# Side-chain swaps in a nanobody against a glycosyltransferase-like domain

A lone tryptophan, set in a helix, is the most distinctive residue on the target surface considered here. The target is a glycosyltransferase subfamily 4-like N-terminal domain-containing protein from a marine sediment metagenome, and the binder is a 113-residue nanobody. All structures and effects on binding are computed predictions, not measurements.

Target sequence: MRISFTGTSHRDLTKRQWGELLAYLTKHREEINRIHHGDCINADTQFHALVEHLGMRHLVVLHPPRSSKKRAFCSAPISAAPAPYLKRNRKLATICDVLLAAPAQEREIQRSGTWATIRYARALGRPVKIFIP

Starting nanobody: DVQLVESGGGLVQPGGSLRLSCAASESISSSNFKAWYRQGPGEQRELVAVIPSTDFTLYADSVKGRFTISRDNAKNMVYLLMSNLRPEDTAVYYCNRFYRPPWGQGTQVTVSS

Modelled complex:
């Protein structure tokens, strides 16, 4: 099972989001064979720390932003070339079997990168697991 | 830009303890994660411990039960208490804001009889 993760670059994951993501990764550990995320500050790096804690770093593919101020530079075996925001979001939604999403707000909002990625994945018929704050 | 300075390393015998300190050059926001990493000879830098703004801590399996990460927001300090040290814990230890360059010089921990 290939997973992608999307979350906000504007704040830390909540304790609820953090704990539920850890539980999900632990439960599905043996099914997961690839992990994609955006290599952005905040949520992506915090998700990456869960992946490292579980010994799953070898499964990671990074999809970094062009902006070095937003980029976390996580340690992973594979990193795609930096790309624009919309291209990265579409790629994350396309390449997975399941999208994991940790939005900053429980309600869907128009100008959220996380919610935009959720909308792309749903349009493609990808299962989405939302981790509400 | 925040500078993070590591200290407290040294030479210690197996089974010993050390406390590493991480001092910030400016106020540490509670919204920013802090982490300890280490890099042994010829190895890649690996995550050791994480303390996020929500007080939820994570540890690498290799240090779980032996190491404790903590912070003092009033002093802009993050700590790593290392107990029951083993030779394989020998490394340069780094404090960082989750893979954000630049990295500090680190503090050397050497566990040897």
């Amino acid at each position: 099972m290939r997973i992608s993760f999307t979350g906000t670059s504007h704040r830390d994951l909540t304790k609820r989001q953090w704990g539920e993501l850890l539980a999900y990764l632990t439960k599905h550990r043996e099914e997961i064979n690839r992990i994609h995320h955006g290599d952005c500050i905040n949520a992506d790096t915090q998700f990456h720390a869960l992946v490292e804690h579980l010994g799953m770093r070898h499964l990671v593919v990074l999809h970094p932003p062009r902006s070095s101020k937003k980029r976390a530079f996580c340690s992973a075996p594979i990193s795609a070339a930096p790309a624009p925001y919309l291209k990265r979001n579409r790629k994350l939604a396309t390449i997975c079997d399941v999208l994991l999403a940790a939005p900053a707000q429980e309600r869907e909002i128009q100008r959220s990168g996380t919610w935009a990625t959720i909308r792309y994945a749903r349009a493609l018929g990808r299962p989405v697991k939302i981790f509400i704050p | 830009d925040v500078q993070l300075v590591e200290s407290g390393g040294g030479l210690v015998q197996p089974g010993g303890s050390l406390r590493l300190s991480c001092a910030a050059s400016e106020s540490i926001s509670s919204s920013n994660f802090k982490a300890w990493y280490r890099q042994g000879p010829g190895e890649q830098r690996e995550l050791v411990a994480v303390i996020p703004s929500t007080d939820f801590t994570l540890y690498a399996d290799s240090v779980k039960g032996r190491f404790t990460i903590s912070r003092d927001n009033a002093k802009n300090m993050v700590y790593l208490l290392m107990s029951n040290l083993r030779p394989e814990d020998t490394a340069v230890y780094y404090c960082n804001r989750f893979y954000r360059p630049p990295w500090g010089q680190g503090t050397q921990v050497t566990v040897s009889s």

Numbering is sequential along each chain and follows no antibody scheme. Every swap is in the binder, and each variant is compared with the working design, the best so far.

## Y99M + R100M

Two CDR3 residues become methionine. Their original partners are unknown because the starting design has no reliable placement on the target. The binder with Y99M + R100M is a weaker predicted hit than the start. It also fails to settle, so contacts cannot explain the decline.

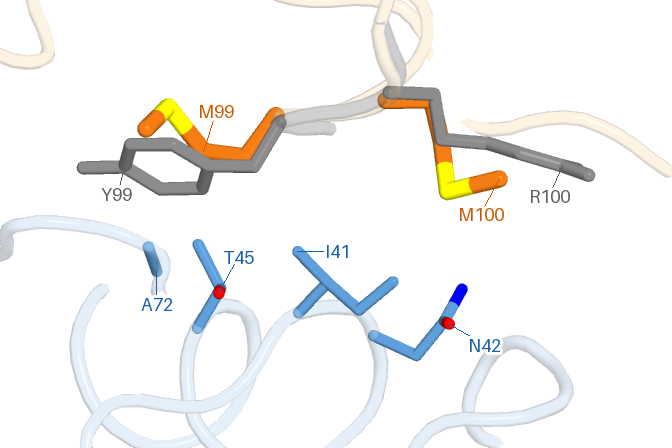
Y99M + R100M near target I41, N42, T45 and A72, with the old binder laid onto the new pose (old side chains gray, new orange, target blue). In every panel, a dashed line is a polar contact in that particular model; the discussion ignores those that don't recur across predictions.

## Y99W + R100P

The same unplaced residues become tryptophan and proline. The predicted consequence is roughly preserved binding. P100 rests against target F73, while W99 finds no consistent partner. The start remains the working design.

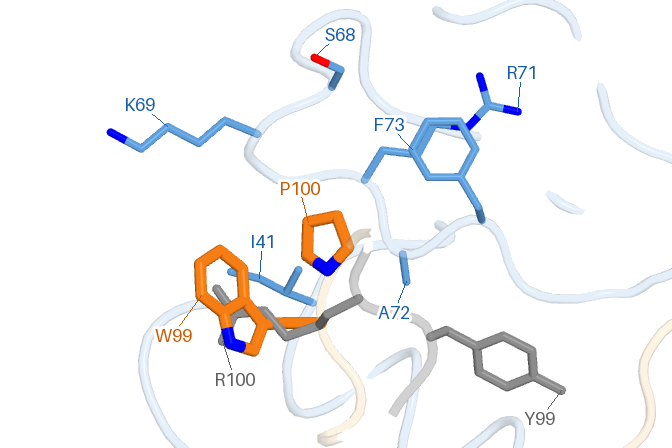
Y99W + R100P near target K69, A72 and F73, with the old binder laid onto the new pose.

## R100S

Binder R100, still without defined contacts, shrinks to serine. Modelled in complex with the target, this variant is seemingly a stronger binder and becomes the working design. S100 has no stable partner, so its contacts do not explain the gain.

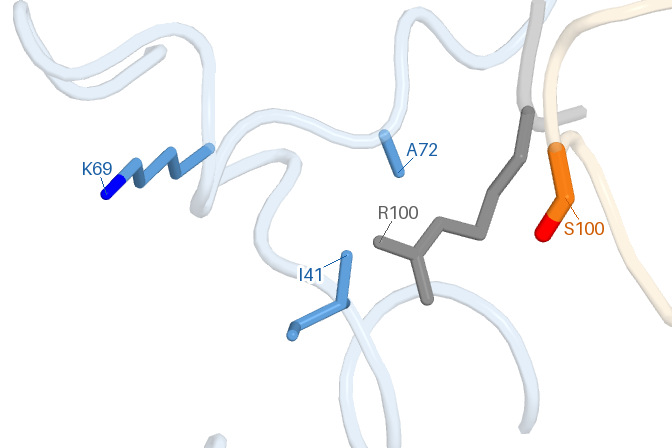
R100S beside target I41, K69 and A72.

## V50A + D55H

These swaps replace CDR2 residues V50, which grazes target W18 and A49, and D55, which grazes target K15. In predicted binding, the variant is greatly impaired and is dropped. It has no dependable pose. Removing a negative charge near a lysine may contribute, but the two swaps are not separated.

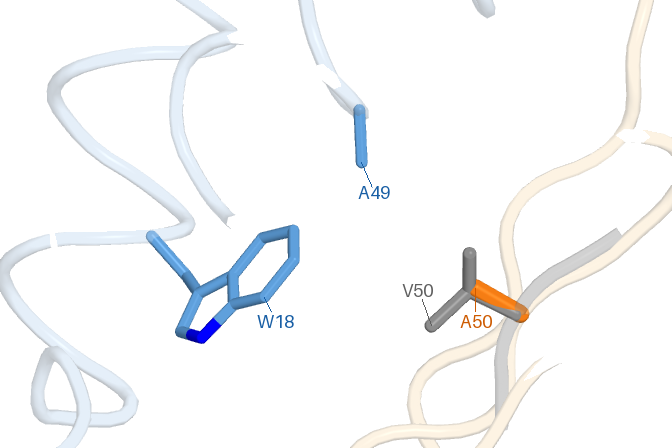
V50A beside target W18 and A49.

## Y99K

Lysine replaces binder Y99, which lies against target H48, A72, C74 and S75 and hydrogen-bonds to target E52. The binder with Y99K is a far weaker predicted hit than the working design. Its placement becomes uncertain, suggesting that a flexible cation cannot stand in for the phenol ring, even beside a glutamate.

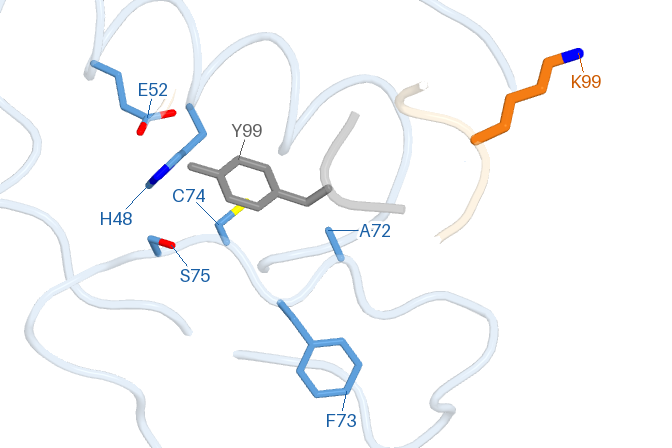
Y99K laid onto the earlier pose, near target H48, E52, C74 and S75.

## P101R

Arginine replaces CDR3 residue P101, which makes no lasting target contact. The computed consequence is greatly strengthened binding, and P101R joins R100S in the working design. R101 hydrogen-bonds to the backbone of target S68 and leans on target F73. Its length and hydrogen-bond donors probably let it engage a loop that proline cannot reach.

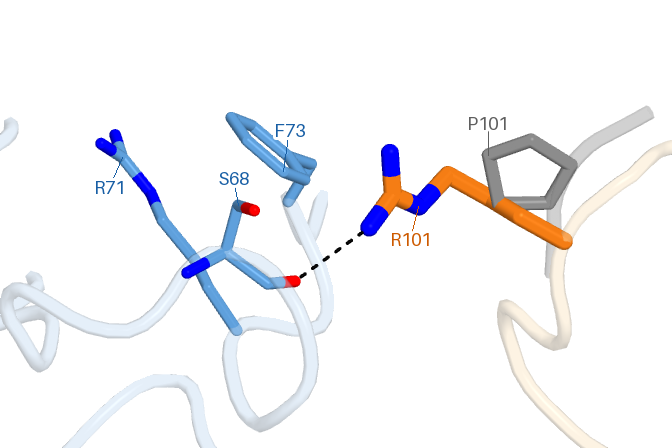
P101R beside target S68, R71 and F73.

## F56W + F98L

CDR2 residue F56, which contacts target W18 and L22, becomes tryptophan. CDR3 residue F98, which contacts target W18, Q46 and A49, becomes leucine. Modelled with the target, the variant appears to be a weaker binder and is not kept.

W56 adds target K15 and G19, while L98 retains Q46 and A49 but loses W18. Binder framework residues Q44 and R45 both release target S75. These losses may outweigh the larger ring's coverage, though neither swap can be blamed alone.

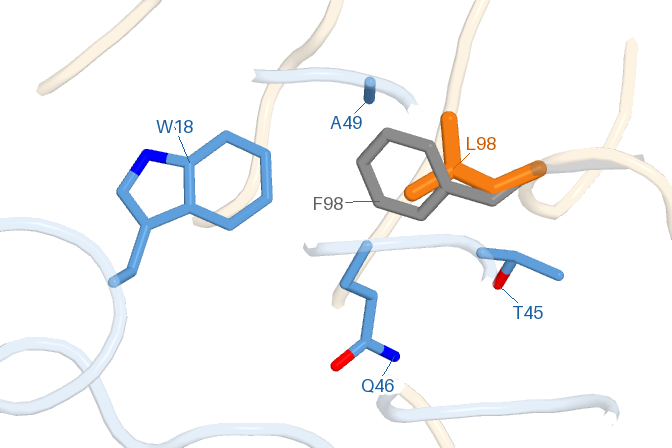
F98L beside target W18, T45, Q46 and A49.

## P52Q + S100R

CDR2 residue P52 becomes glutamine and CDR3 residue S100 returns to arginine; neither old residue has a regular target partner. Predicted binding is improved, and both swaps are carried forward.

Binder Q52 and F56 now meet target K15, while R100 lies along target I41 and hydrogen-bonds to N42. Binder Q44 and R45 lose target S75, and binder L47 loses target E52. The added reach of the two loops apparently more than compensates, but the credit belongs to the pair.

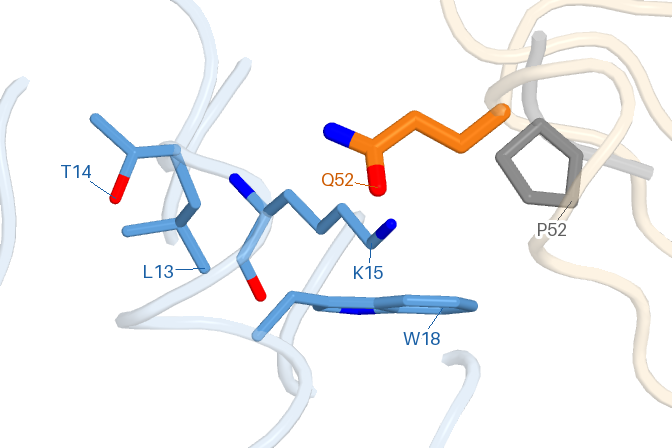
P52Q beside target L13, T14, K15 and W18.

## R101M

Methionine replaces binder R101, which engages the target S68 backbone and F73 ring. The binder with R101M is a much weaker computed hit than the working design. M101 holds neither contact, although binder N32 picks up target D12. Length alone seems insufficient without arginine's polar tip.

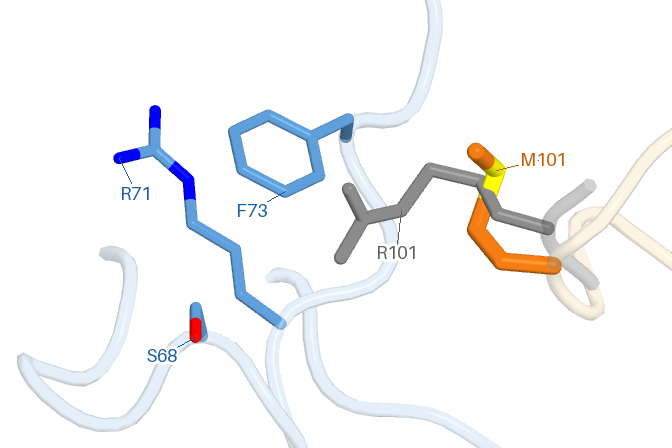
R101M beside target S68, R71 and F73.

## Q52F

Binder Q52, which rests on target K15, becomes phenylalanine. The expected consequence is severely weakened binding. F52 contacts target K15 and W18, but binder V50 loses W18 and binder F56 loses K15. The ring may compete with its neighbours for the same surface while offering no hydrogen bond in return.

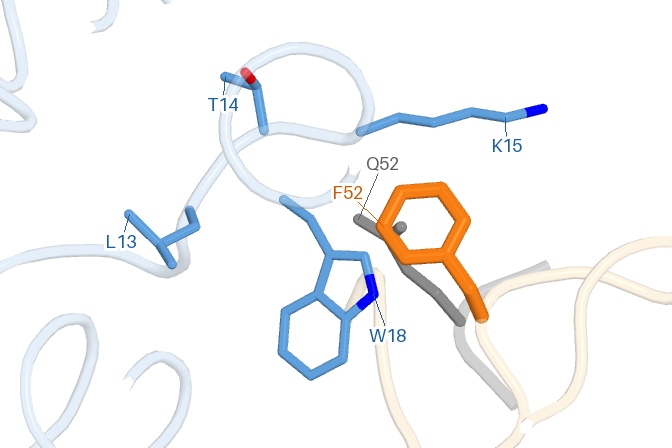
Q52F beside target L13, T14, K15 and W18.

## Y99F + R101K

Binder Y99 loses the hydroxyl that bonds to target E52, and lysine replaces binder R101, the partner of target S68 and F73. As modelled, the variant is seemingly a far weaker binder. No reliable complex emerges. Both swaps alter hydrogen-bonding groups, a plausible cause, but their separate costs are unknown.

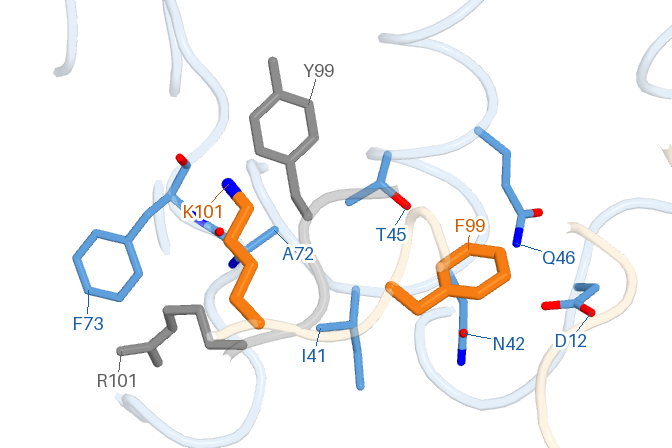
Y99F + R101K laid onto the earlier pose, near target I41, N42, T45, A72 and F73.

## Y99L

Leucine replaces binder Y99, which sits among target H48, A72, C74 and S75 and bonds to E52. In predicted binding, the variant is heavily impaired. L99 keeps only target A72 and C74, although binder F56 gains target L22. As with lysine, the likely problem is the absence of a broad ring carrying a hydroxyl.

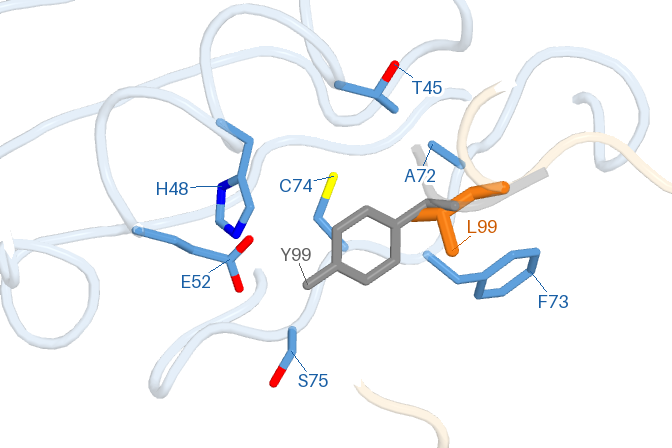
Y99L among target H48, E52, A72, C74 and S75.

## F98G

Glycine removes the side chain of binder F98, currently against target T45, Q46 and A49. The binder with F98G is a far weaker predicted hit than the working design.

G98 only brushes target T45 and A72, and the nanobody shifts. Binder F33 trades target D12 for A49, and binder Q52 loses target K15. Binder Y37 gains a hydrogen bond to target E52 as Y99 loses its own. A side chain at position 98 probably helps hold CDR3 in register.

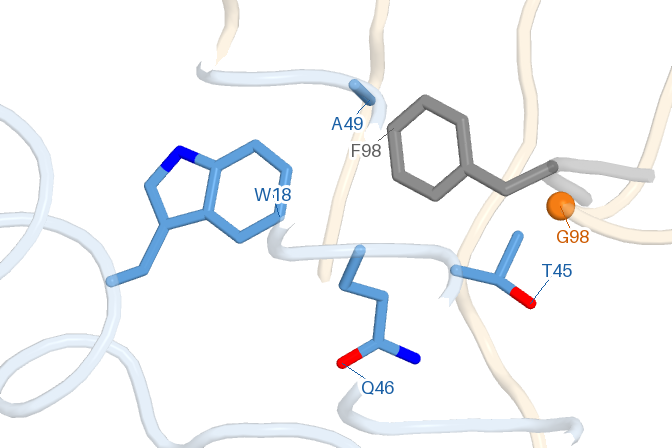
F98G beside target W18, T45, Q46 and A49.

## N32H + F56A

CDR1 residue N32, in marginal contact with target D12, becomes histidine. Binder F56, against target K15 and W18, becomes alanine. The predicted consequence is greatly weakened binding.

Both new residues keep those partners, but the pose moves. Binder F33 leaves target D12 and W18 for T45, binder Q52 loses target K15, and binder S53 bonds to target D12. Lost bulk at position 56 could drive this, although the histidine may contribute.

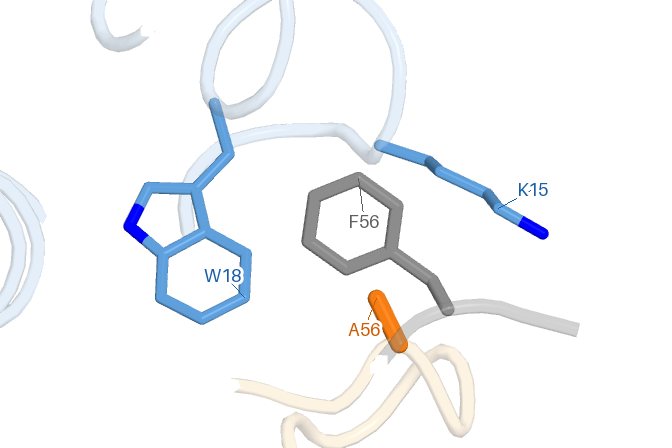
F56A beside target K15 and W18.

## Y59L

Leucine replaces CDR2 residue Y59, whose backbone hydrogen-bonds to target H53. Modelled in the complex, the variant seems no different as a binder, and Y59 stays. L59 only skims H53, which suggests that neither the ring nor that bond is decisive.

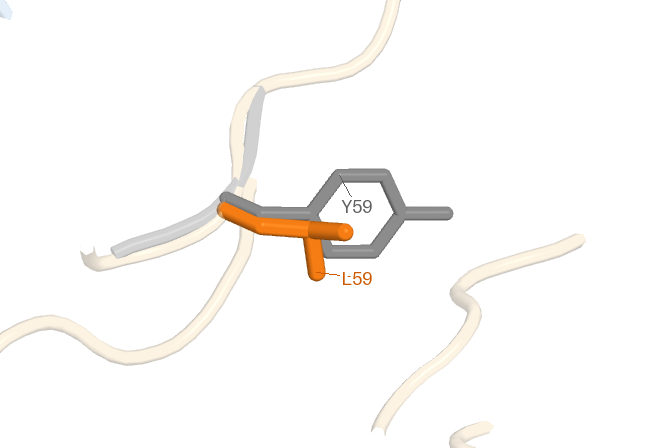
Y59L, with no target residue close enough to draw.

## Q52Y

Binder Q52, against target K15, becomes tyrosine. Computed binding is essentially unchanged, so glutamine is retained. Y52 contacts target T14 and K15 and hydrogen-bonds to the backbone of target L13 and K15. Comparison with phenylalanine suggests that the hydroxyl makes a ring acceptable here by giving it polar partners.

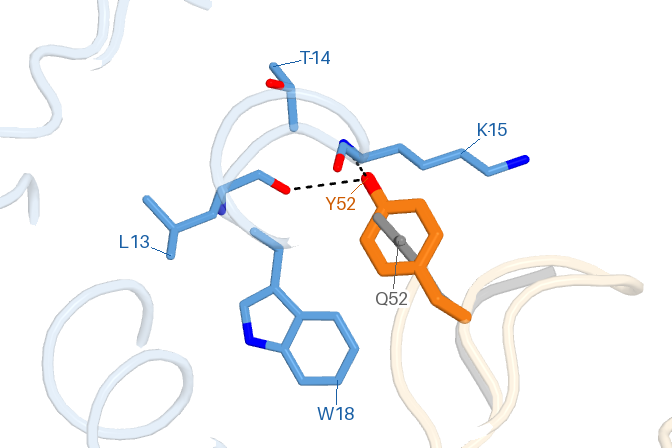
Q52Y beside target L13, T14, K15 and W18.

## S31G

Glycine replaces CDR1 residue S31, which lightly touches target D12. The binder with S31G is predicted to be a comparable hit to the working design and is not adopted. G31 makes the same faint contact, consistent with a peripheral role.

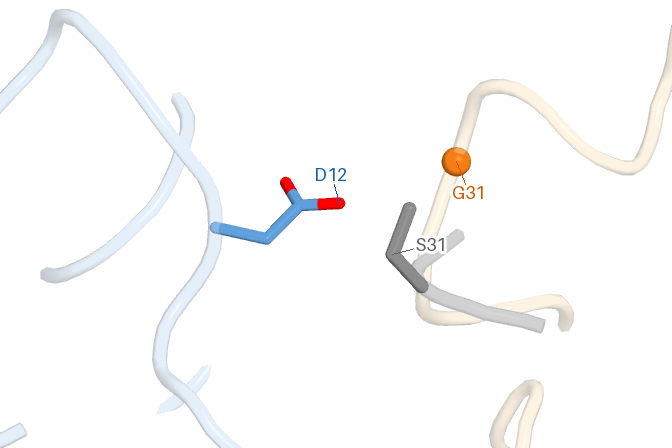
S31G near target D12, with the old binder laid onto the new pose.

## V50A + F98L

Binder V50, against target W18, becomes alanine, and binder F98, against target T45, Q46 and A49, becomes leucine. The predicted consequence is strengthened binding, and both swaps are kept.

A50 scarcely reaches target W18. L98 retains target Q46 and A49 and bonds to T45 through its own backbone. Binder Q44 and R45 recover target S75, and Q44 also bonds to the backbone of target A76. The smaller side chains may let the framework seat more closely. Each swap also occurs in an earlier losing pair, so the accompanying swap or the background appears to matter.

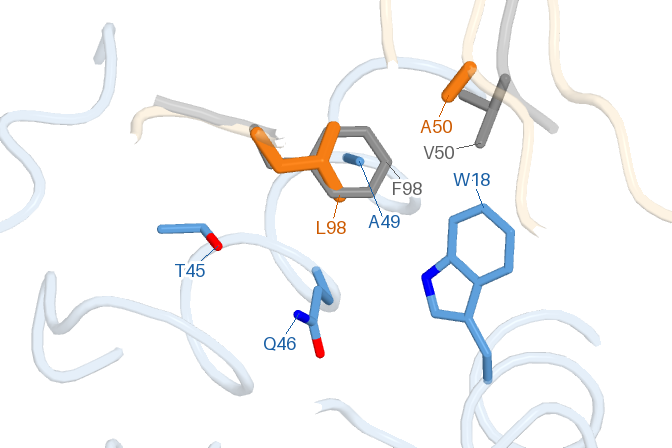
V50A + F98L beside target W18, T45, Q46 and A49.

## The final design

The best design overall carries V50A + P52Q + F98L + P101R, with position 100 back at its original arginine. It has a confidently modelled interface and is predicted to bind far better than the start.

Final sequence: DVQLVESGGGLVQPGGSLRLSCAASESISSSNFKAWYRQGPGEQRELVAAIQSTDFTLYADSVKGRFTISRDNAKNMVYLLMSNLRPEDTAVYYCNRLYRRPWGQGTQVTVSS

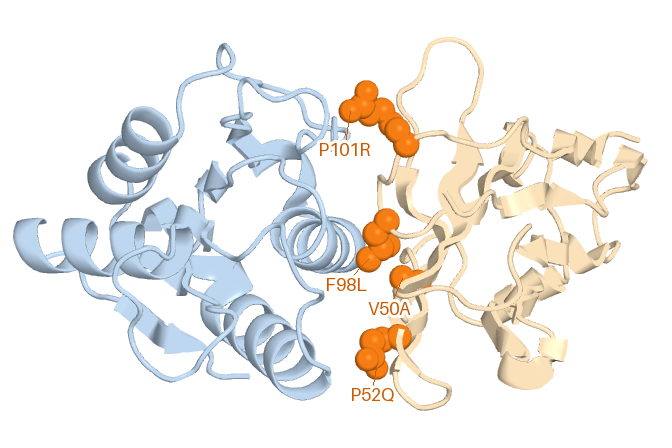
The final complex, with the target pale blue, the binder pale orange and side chains that differ from the start as orange spheres.

## What the target wants from a binder

The predictions favor a CDR3 anchored by Y99 and R101. Tyrosine supplies a ring against target H48, C74 and S75 and a hydroxyl for E52, while arginine reaches the target S68 backbone and F73. Beside them, binder R100 engages target I41 and N42, although its individual benefit is not established. Position 98 suits a hydrophobic side chain against target Q46 and A49, with leucine doing best when paired with alanine at binder position 50.

Around target K15 and W18, the models favor hydrophobic cover from binder F33, F56 and L58, plus a side chain capable of hydrogen bonding, glutamine or tyrosine, at position 52. Binder positions 31 and 59 tolerate the swaps tried.

The predictions argue against lysine or leucine at binder position 99, methionine at 101, glycine at 98 and phenylalanine at 52. Resizing F56, replacing D55 and the conservative-looking Y99F + R101K also warrant caution, though that evidence comes only from paired swaps.